# Redesigning a nanobody against a Varibaculum oxidoreductase

The target is an SDR family NAD(P)-dependent oxidoreductase from Varibaculum.

Target sequence: MSWVLVTGASSGLGLEFCNQLAGRGHNVVMVARRENVLVAEAQRIENYYGVTCEVLPADLATQPGLKAVARRLAAEKRPISLLVNNAGFALAEDFVDGSASQQVRGLNVMVRAVMLLSQTAASRMRRRGRGAILNVSSVASGTAMGTYAAHKTWVEIFSCALVEELRGSGVQVMALKPGTTDTGFFSKITTKIEDVPTIARLTPEYVVEQALNDLARGKVISVPSVIYKVMDFLTWKAPRSLVCRFTGYLQRDRFRV

Starting nanobody, numbered sequentially along the chain: QVQLVESGGGSVQAGGSLRLSCAASGKTYDAYAMGWFRQAPGKEREGVAALDLDQDVPYYADSVKGRFTVSLDNAKNTVYLQMNSLKPEDTALYYCAAETQYYSPGSGLSTSIYWGQGTQVTVSA

Predicted starting complex, target first:
Amino acid sequence: MSWVLVTGASSGLGLEFCNQLAGRGHNVVMVARRENVLVAEAQRIENYYGVTCEVLPADLATQPGLKAVARRLAAEKRPISLLVNNAGFALAEDFVDGSASQQVRGLNVMVRAVMLLSQTAASRMRRRGRGAILNVSSVASGTAMGTYAAHKTWVEIFSCALVEELRGSGVQVMALKPGTTDTGFFSKITTKIEDVPTIARLTPEYVVEQALNDLARGKVISVPSVIYKVMDFLTWKAPRSLVCRFTGYLQRDRFRV
Amino acid sequence: QVQLVESGGGSVQAGGSLRLSCAASGKTYDAYAMGWFRQAPGKEREGVAALDLDQDVPYYADSVKGRFTVSLDNAKNTVYLQMNSLKPEDTALYYCAAETQYYSPGSGLSTSIYWGQGTQVTVSA
């Protein structure tokens, strides 16, 4: 029975990953900050799918939290066959006038943790000759949508580089680039972007299902939905100054407060 | 499933401060976001501030940014709204809200919103 580890496991895409991986027969290590949420969701997953869940409360922005997760990835007993680096968030304020501590926290969660956890996981997986790493990027990768986009661009390029380094080792790496997802009622507090058309709205269920299918097919990059595949292609093909100006405008308008 | 009780409202003069509290009980582990909405007489309810409980990331409406701060006390399951530099236009009935999630195989991830009763904030010129 294989073990998978999912960061950001308490809600959204992370929780969806835990459920779908459990439904595929995997035991799951659930990593997030809020222990009470992890305990509740782990019990629900165990009850429904008949797998084992391990709860690992950790704050990936901190060295102790990062070390705890790295230690679990390095364990020889119940080795991790799939690492899902999903933890992340976007800040709703302009960078220059924003919180430096929150920006550093974002960097630590979306860049440093991804880098160091992938290093530990890849090292152990390569020794075993098998394993996979799924890094959650975003269609914001390649755009001027704040430091979030910068971090997600880093994740995409890092994932591609790691694929090449691990070629022939039996270790797979894939970047997932999900499109816009509805963040519920509180997203309407800070954004002025009109409702996304129904065809462009993605459910966590669809995104994760496509991601896991693409992983099984050996893809290096997964962009769920044809609409987002097209938007992603244009982001990387169009003149850089136009992309940056347009997406920079969307960022300022979305979080102009 | 989640019960919300607001407190801390009252009257204050312009430039003053108030701190609202929202104590959550019940299945609080289902909540992934908590926040504040307000409704002034004759106006529609509008969002004020919210906190992503997983990431501890705050979100603010334009009208309150820089003046209001939302925060969480995990030990007490209580979300606070610190309101500084209050203006007469901040006068409203303030509601706490929580958005919960629930995963059901077959149905997927679903969400619900729970509301408090509201607490009045009045800012005199």

All structures and shifts in binding here are computed predictions, unconfirmed by measurement.

## CDR3 and the neighboring loops

Problem: What do Y29P in CDR1 and Y103L and G106P in CDR3 do to the starting binder?

Solution: They are predicted to strengthen binding, so this variant becomes the parent, the design that subsequent changes build on. Leu103 trades tyrosine's hydrogen bond to target Glu16 for packing on Leu15 and Ile45 and a backbone bond to Glu41. Pro106, unlike the glycine, rests against target Tyr48 and Tyr49 and bonds to Asn19 through its backbone. Pro29 loses contact, so the gain probably comes from CDR3, though no change is isolated.

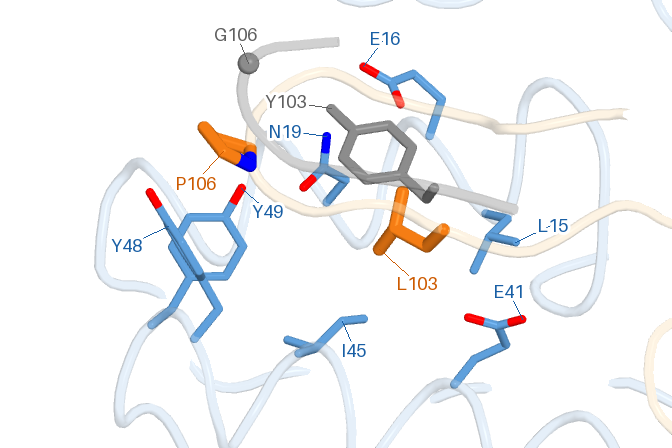
Y103L and G106P near target Leu15, Asn19, Ile45 and Tyr48, with old side chains gray, new ones orange and target residues blue. Here and below, any dashes link polar atoms that lie close in one sampled model; the description keeps to bonds found in a majority of the models.

Problem: How does L51T in CDR2 fare with L103F and G108L in CDR3?

Solution: The variant scores far below the parent, with no reliable pose. Binder Leu51 and Gly108 only graze the target, while Leu103 fits against its helices. Added bulk may crowd CDR3.

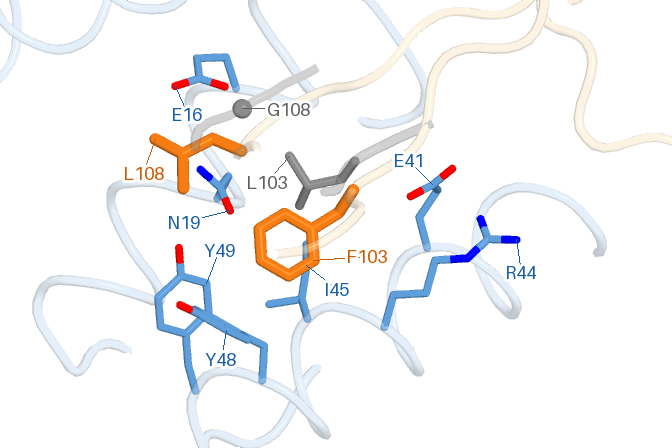
L103F and G108L near target Glu16, Asn19 and Ile45.

Problem: What about L51F, L103W and P106A in those same loops?

Solution: Predicted binding weakens sharply, and the pose is uncertain. Tryptophan may overfill the space at binder position 103, and alanine offers target Tyr48 and Tyr49 less surface than proline.

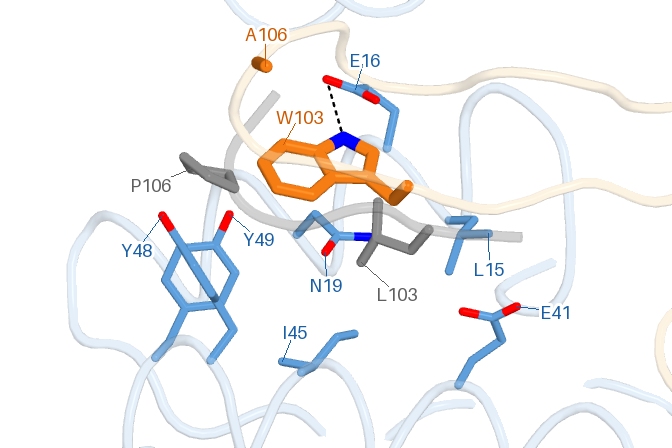
L103W and P106A near target Leu15, Asn19, Tyr48 and Tyr49.

Problem: What follows from D30S and Y32F in CDR1 with D54F in CDR2?

Solution: This variant scores far below the parent and cannot be placed with confidence. Binder Asp30 and Asp54 form salt bridges with target Arg44 and Arg34, respectively, so removing both charges is a plausible cause.

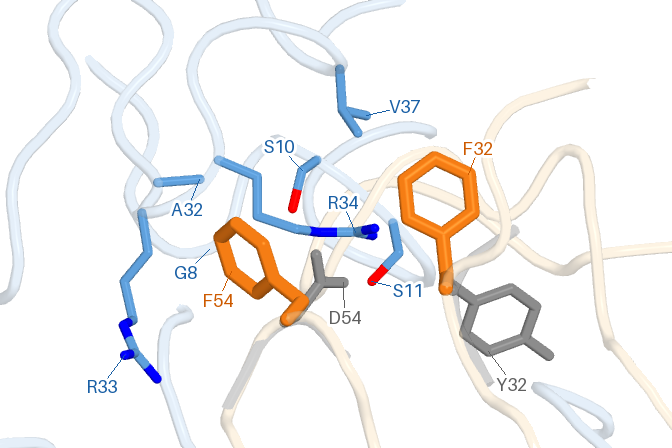
D54F and Y32F, laid onto the parent's pose, near target Ser10, Ser11 and Arg34.

Problem: How does CDR3 respond to P106V and L109P?

Solution: Binding is predicted to weaken greatly, with no dependable pose. Binder Leu109 lies against target Gly12, Leu15 and Pro204 and makes a backbone hydrogen bond to Glu205. Proline lacks an amide hydrogen and restricts the backbone, which could disrupt this arrangement.

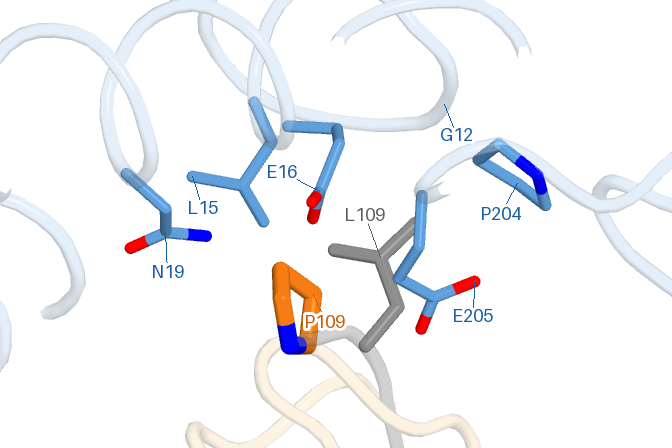
L109P near target Gly12, Leu15, Pro204 and Glu205.

## The flanks of CDR2 and CDR3

Problem: What does Q55E, a new charge in CDR2, do?

Solution: It scores level with the parent, which stays. Glu55 keeps glutamine's backbone bond to target Arg33 and packing on Phe89, neither of which needs a charge.

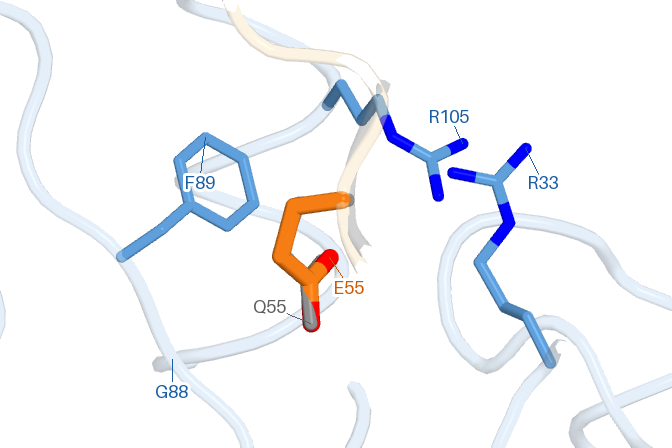
Q55E near target Arg33 and Phe89.

Problem: What happens with I113N at the base of CDR3?

Solution: Predicted binding holds steady, and the change is dropped. Asn113 loses isoleucine's contact with target Phe185, and binder Glu99 loses its bond to that residue's backbone. Other binder residues around the ring may suffice.

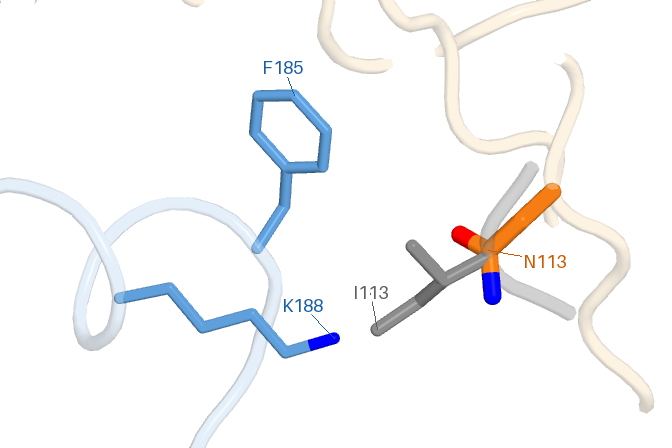
I113N near target Phe185 and Lys188.

Problem: Does branching matter in the CDR2 change L53I?

Solution: The variant scores about the same as the parent and is set aside. Both side chains only brush target Arg34, so their shape seems to matter little.

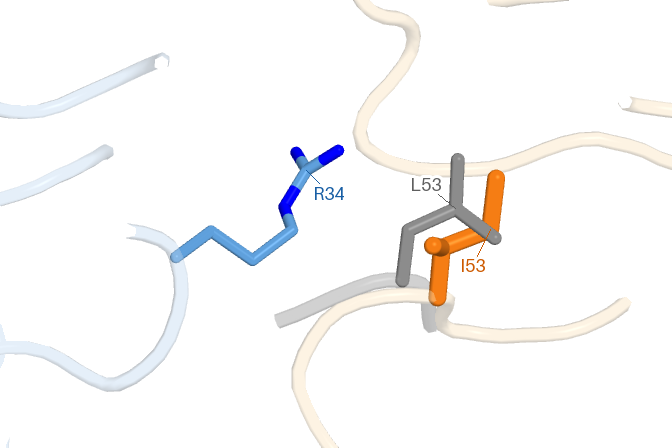
L53I beside target Arg34.

## Around target Arg34 and Asn19

Problem: What comes of pairing A31I in CDR1 with S104R in CDR3?

Solution: The pair is predicted to strengthen binding, and both changes enter the parent. Binder position 31 keeps its backbone bond to target Arg34, and position 104 still makes no lasting contact. Binder Leu53 now packs on Arg34, but the contacts do not clearly explain the gain.

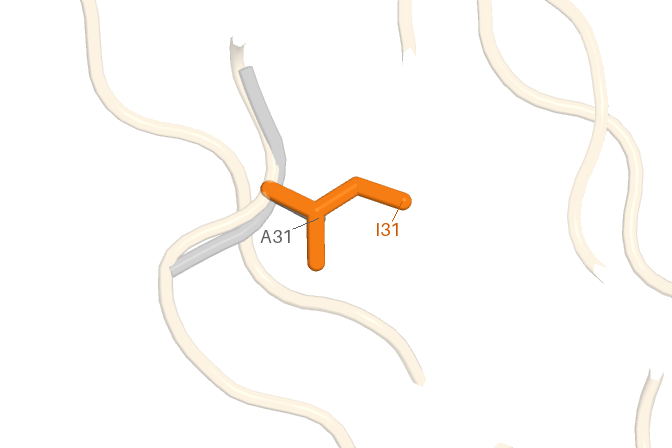
A31I, with no target residue close enough to be drawn.

Problem: How do I31Q in CDR1 and L51M and D54W in CDR2 compare?

Solution: They score far below the parent. Binder positions 31 and 51 keep their contacts. Trp54 lies against target Ser11, Arg34 and Val37 but forfeits aspartate's salt bridge to Arg34 and hydrogen bonds to Ser10, Ser11 and Arg33. Binder Asp30 also loses its salt bridge. Nonpolar bulk seems a poor substitute for this polar network.

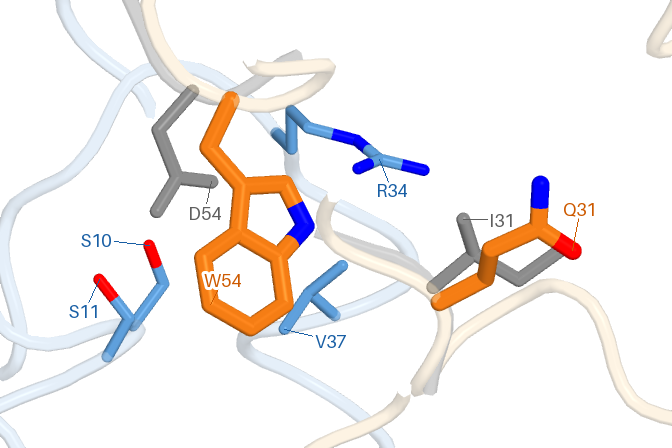
D54W and I31Q near target Ser10, Ser11, Arg34 and Val37.

Problem: What is the effect of L53F in CDR2 with P106L in CDR3?

Solution: Predicted binding weakens substantially. Phe53 still packs on target Arg34, whereas Leu106 keeps only Tyr48, losing Tyr49 and the bond to Asn19. Binder Pro105 takes up backbone bonds to those two, suggesting that the loop shifts unfavorably.

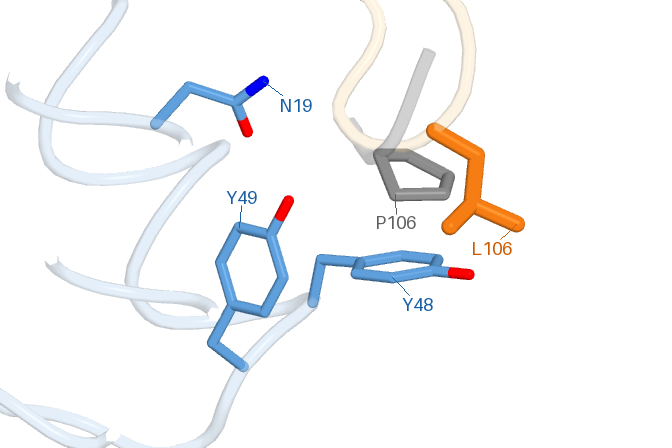
P106L near target Asn19, Tyr48 and Tyr49.

Problem: Does CDR3 accept the polar changes L103T, P105T and S107N?

Solution: The variant scores far below the parent, and no convincing pose emerges. The threonines may lose Leu103's nonpolar reach and Pro105's fit against target Tyr48 and Tyr49. Binder Ser107 has little contact to lose.

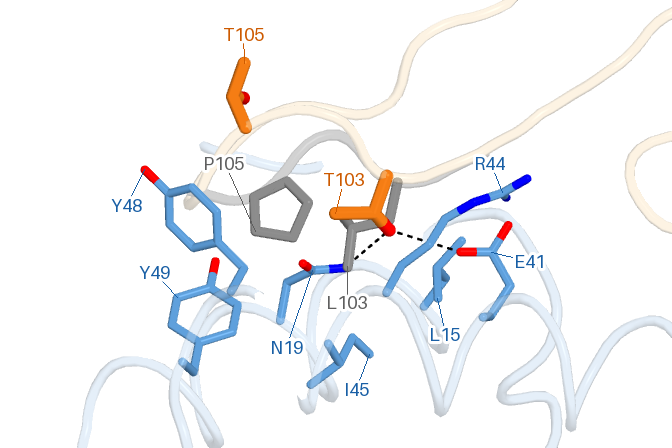
L103T and P105T near target Leu15, Ile45, Tyr48 and Tyr49.

Problem: What results from P58K in CDR2 with L103Y and L109S in CDR3?

Solution: Binding is predicted to weaken. Lys58 gains a backbone bond to target Gln102, and Tyr103 touches more target residues than leucine does, but Ser109 holds none of Leu109's contacts. That lost anchor may outweigh the additions.

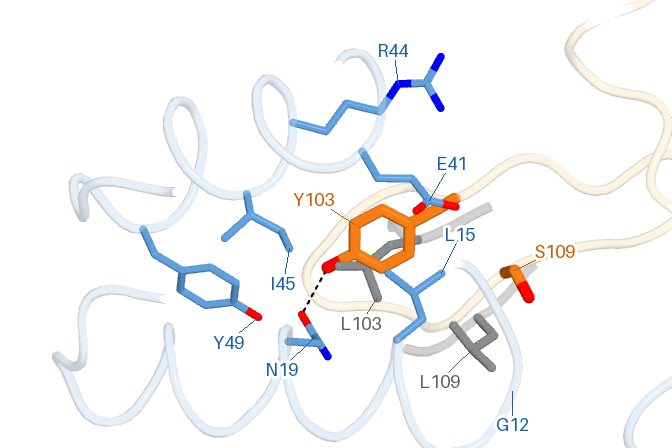
L103Y and L109S near target Gly12, Leu15, Asn19 and Arg44.

## Around target Ser11 and Phe185

Problem: What does Y32R in CDR1 do on its own?

Solution: It scores above the parent and is carried forward. The tyrosine packs on target Phe186, whereas Arg32 forms a salt bridge with Glu41, bonds to the Ser10 backbone and lies against Ser11. These gains apparently outweigh the like charge of target Arg34 nearby.

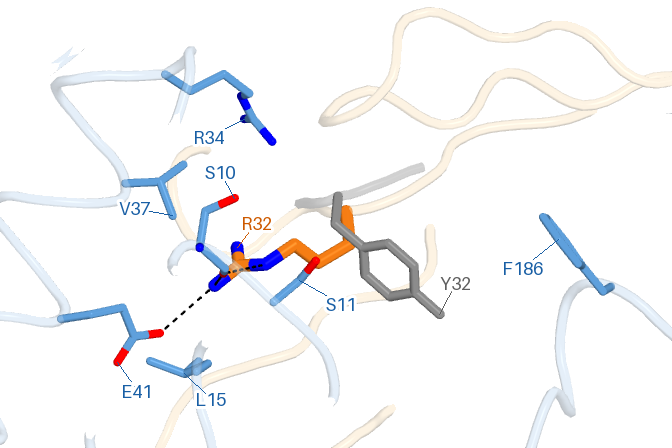
Y32R among target Ser10, Ser11, Arg34, Glu41 and Phe186.

Problem: How do E99S and Q101Y in CDR3 turn out?

Solution: They are predicted to weaken binding greatly. Ser99 still touches target Phe185, but Tyr101 loses glutamine's hydrogen bond to the Gly12 backbone. Binder Pro106 and Leu109 also shed contacts, suggesting that the disturbance spreads along the loop.

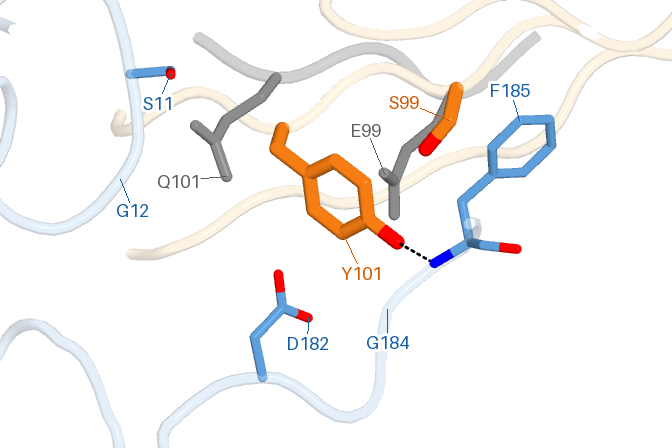
Q101Y and E99S near target Ser11, Gly12 and Phe185.

Problem: What about P106G and L109I in CDR3?

Solution: The variant scores on a par with the parent, which is retained. Gly106 gives up proline's packing but makes backbone bonds to target Asn19 and Tyr49. Ile109 preserves leucine's contacts except target Pro204. Proline is therefore not essential at 106 in this combination.

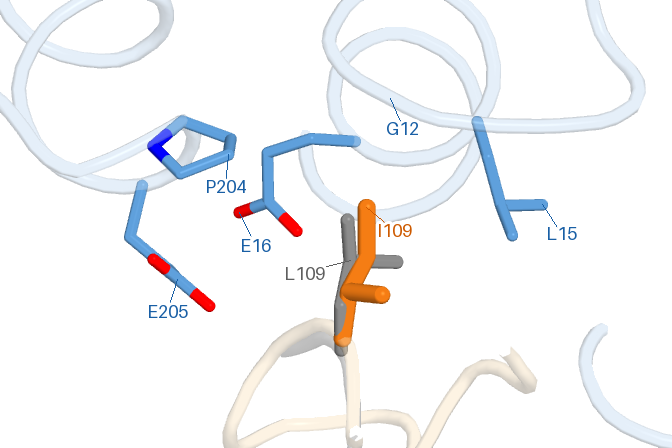
L109I near target Gly12, Leu15, Pro204 and Glu205.

Problem: What follows from Y59R in CDR2 and A97Q in CDR3?

Solution: Predicted binding is essentially unchanged, and neither change is kept. Like tyrosine, Arg59 bonds to the target Ala90 backbone and packs on Ala92, Phe186 and Thr190, plausibly because both are long hydrogen-bond donors. Gln97 touches target Phe185, as alanine does.

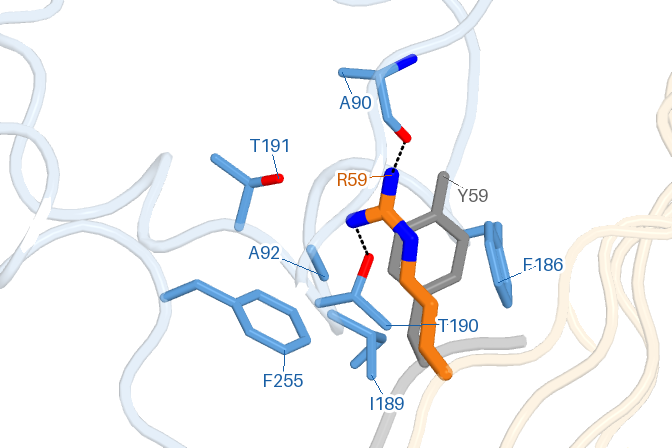
Y59R near target Ala90, Ala92, Phe186 and Thr190.

## What this target wants

The best design carries Y29P, A31I, Y32R, Y103L, S104R and G106P. It scores far above the start, with a confidently predicted interface.

Final sequence: QVQLVESGGGSVQAGGSLRLSCAASGKTPDIRAMGWFRQAPGKEREGVAALDLDQDVPYYADSVKGRFTVSLDNAKNTVYLQMNSLKPEDTALYYCAAETQYLRPPSGLSTSIYWGQGTQVTVSA

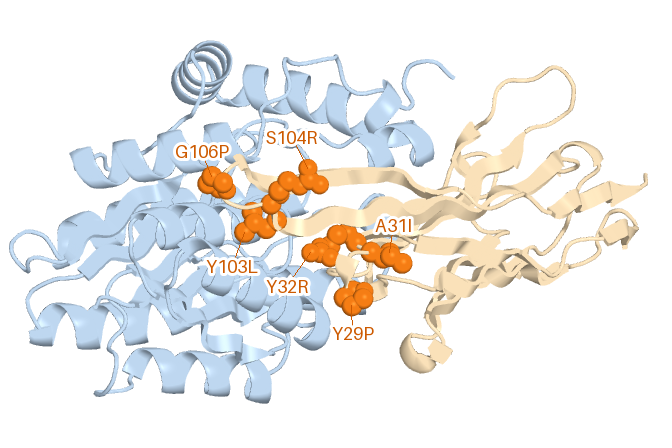
The final complex, with the target pale blue, the binder pale orange and side chains that differ from the start as orange spheres.

Around target Ser10 to Gly12, Arg34, Glu41 and Arg44, the predictions favor matched charges and hydrogen bonds from binder Asp30, Arg32, Asp54 and Gln101. Arg32 is the only gain traced to a single change.

Against the target's helices, they favor moderate nonpolar side chains in CDR3: leucine at 103, proline at 105, proline or glycine at 106, and leucine or isoleucine at 109. Binder position 59 suits a long hydrogen-bond donor, while 53, 55, 97 and 113 tolerate the alternatives in the level-scoring variants.

The predictions argue against aromatics at binder positions 54 and 101, replacing Leu103, valine or leucine at 106, and serine or proline at 109. Each warning comes from combined changes, so the blame on any one residue is an inference.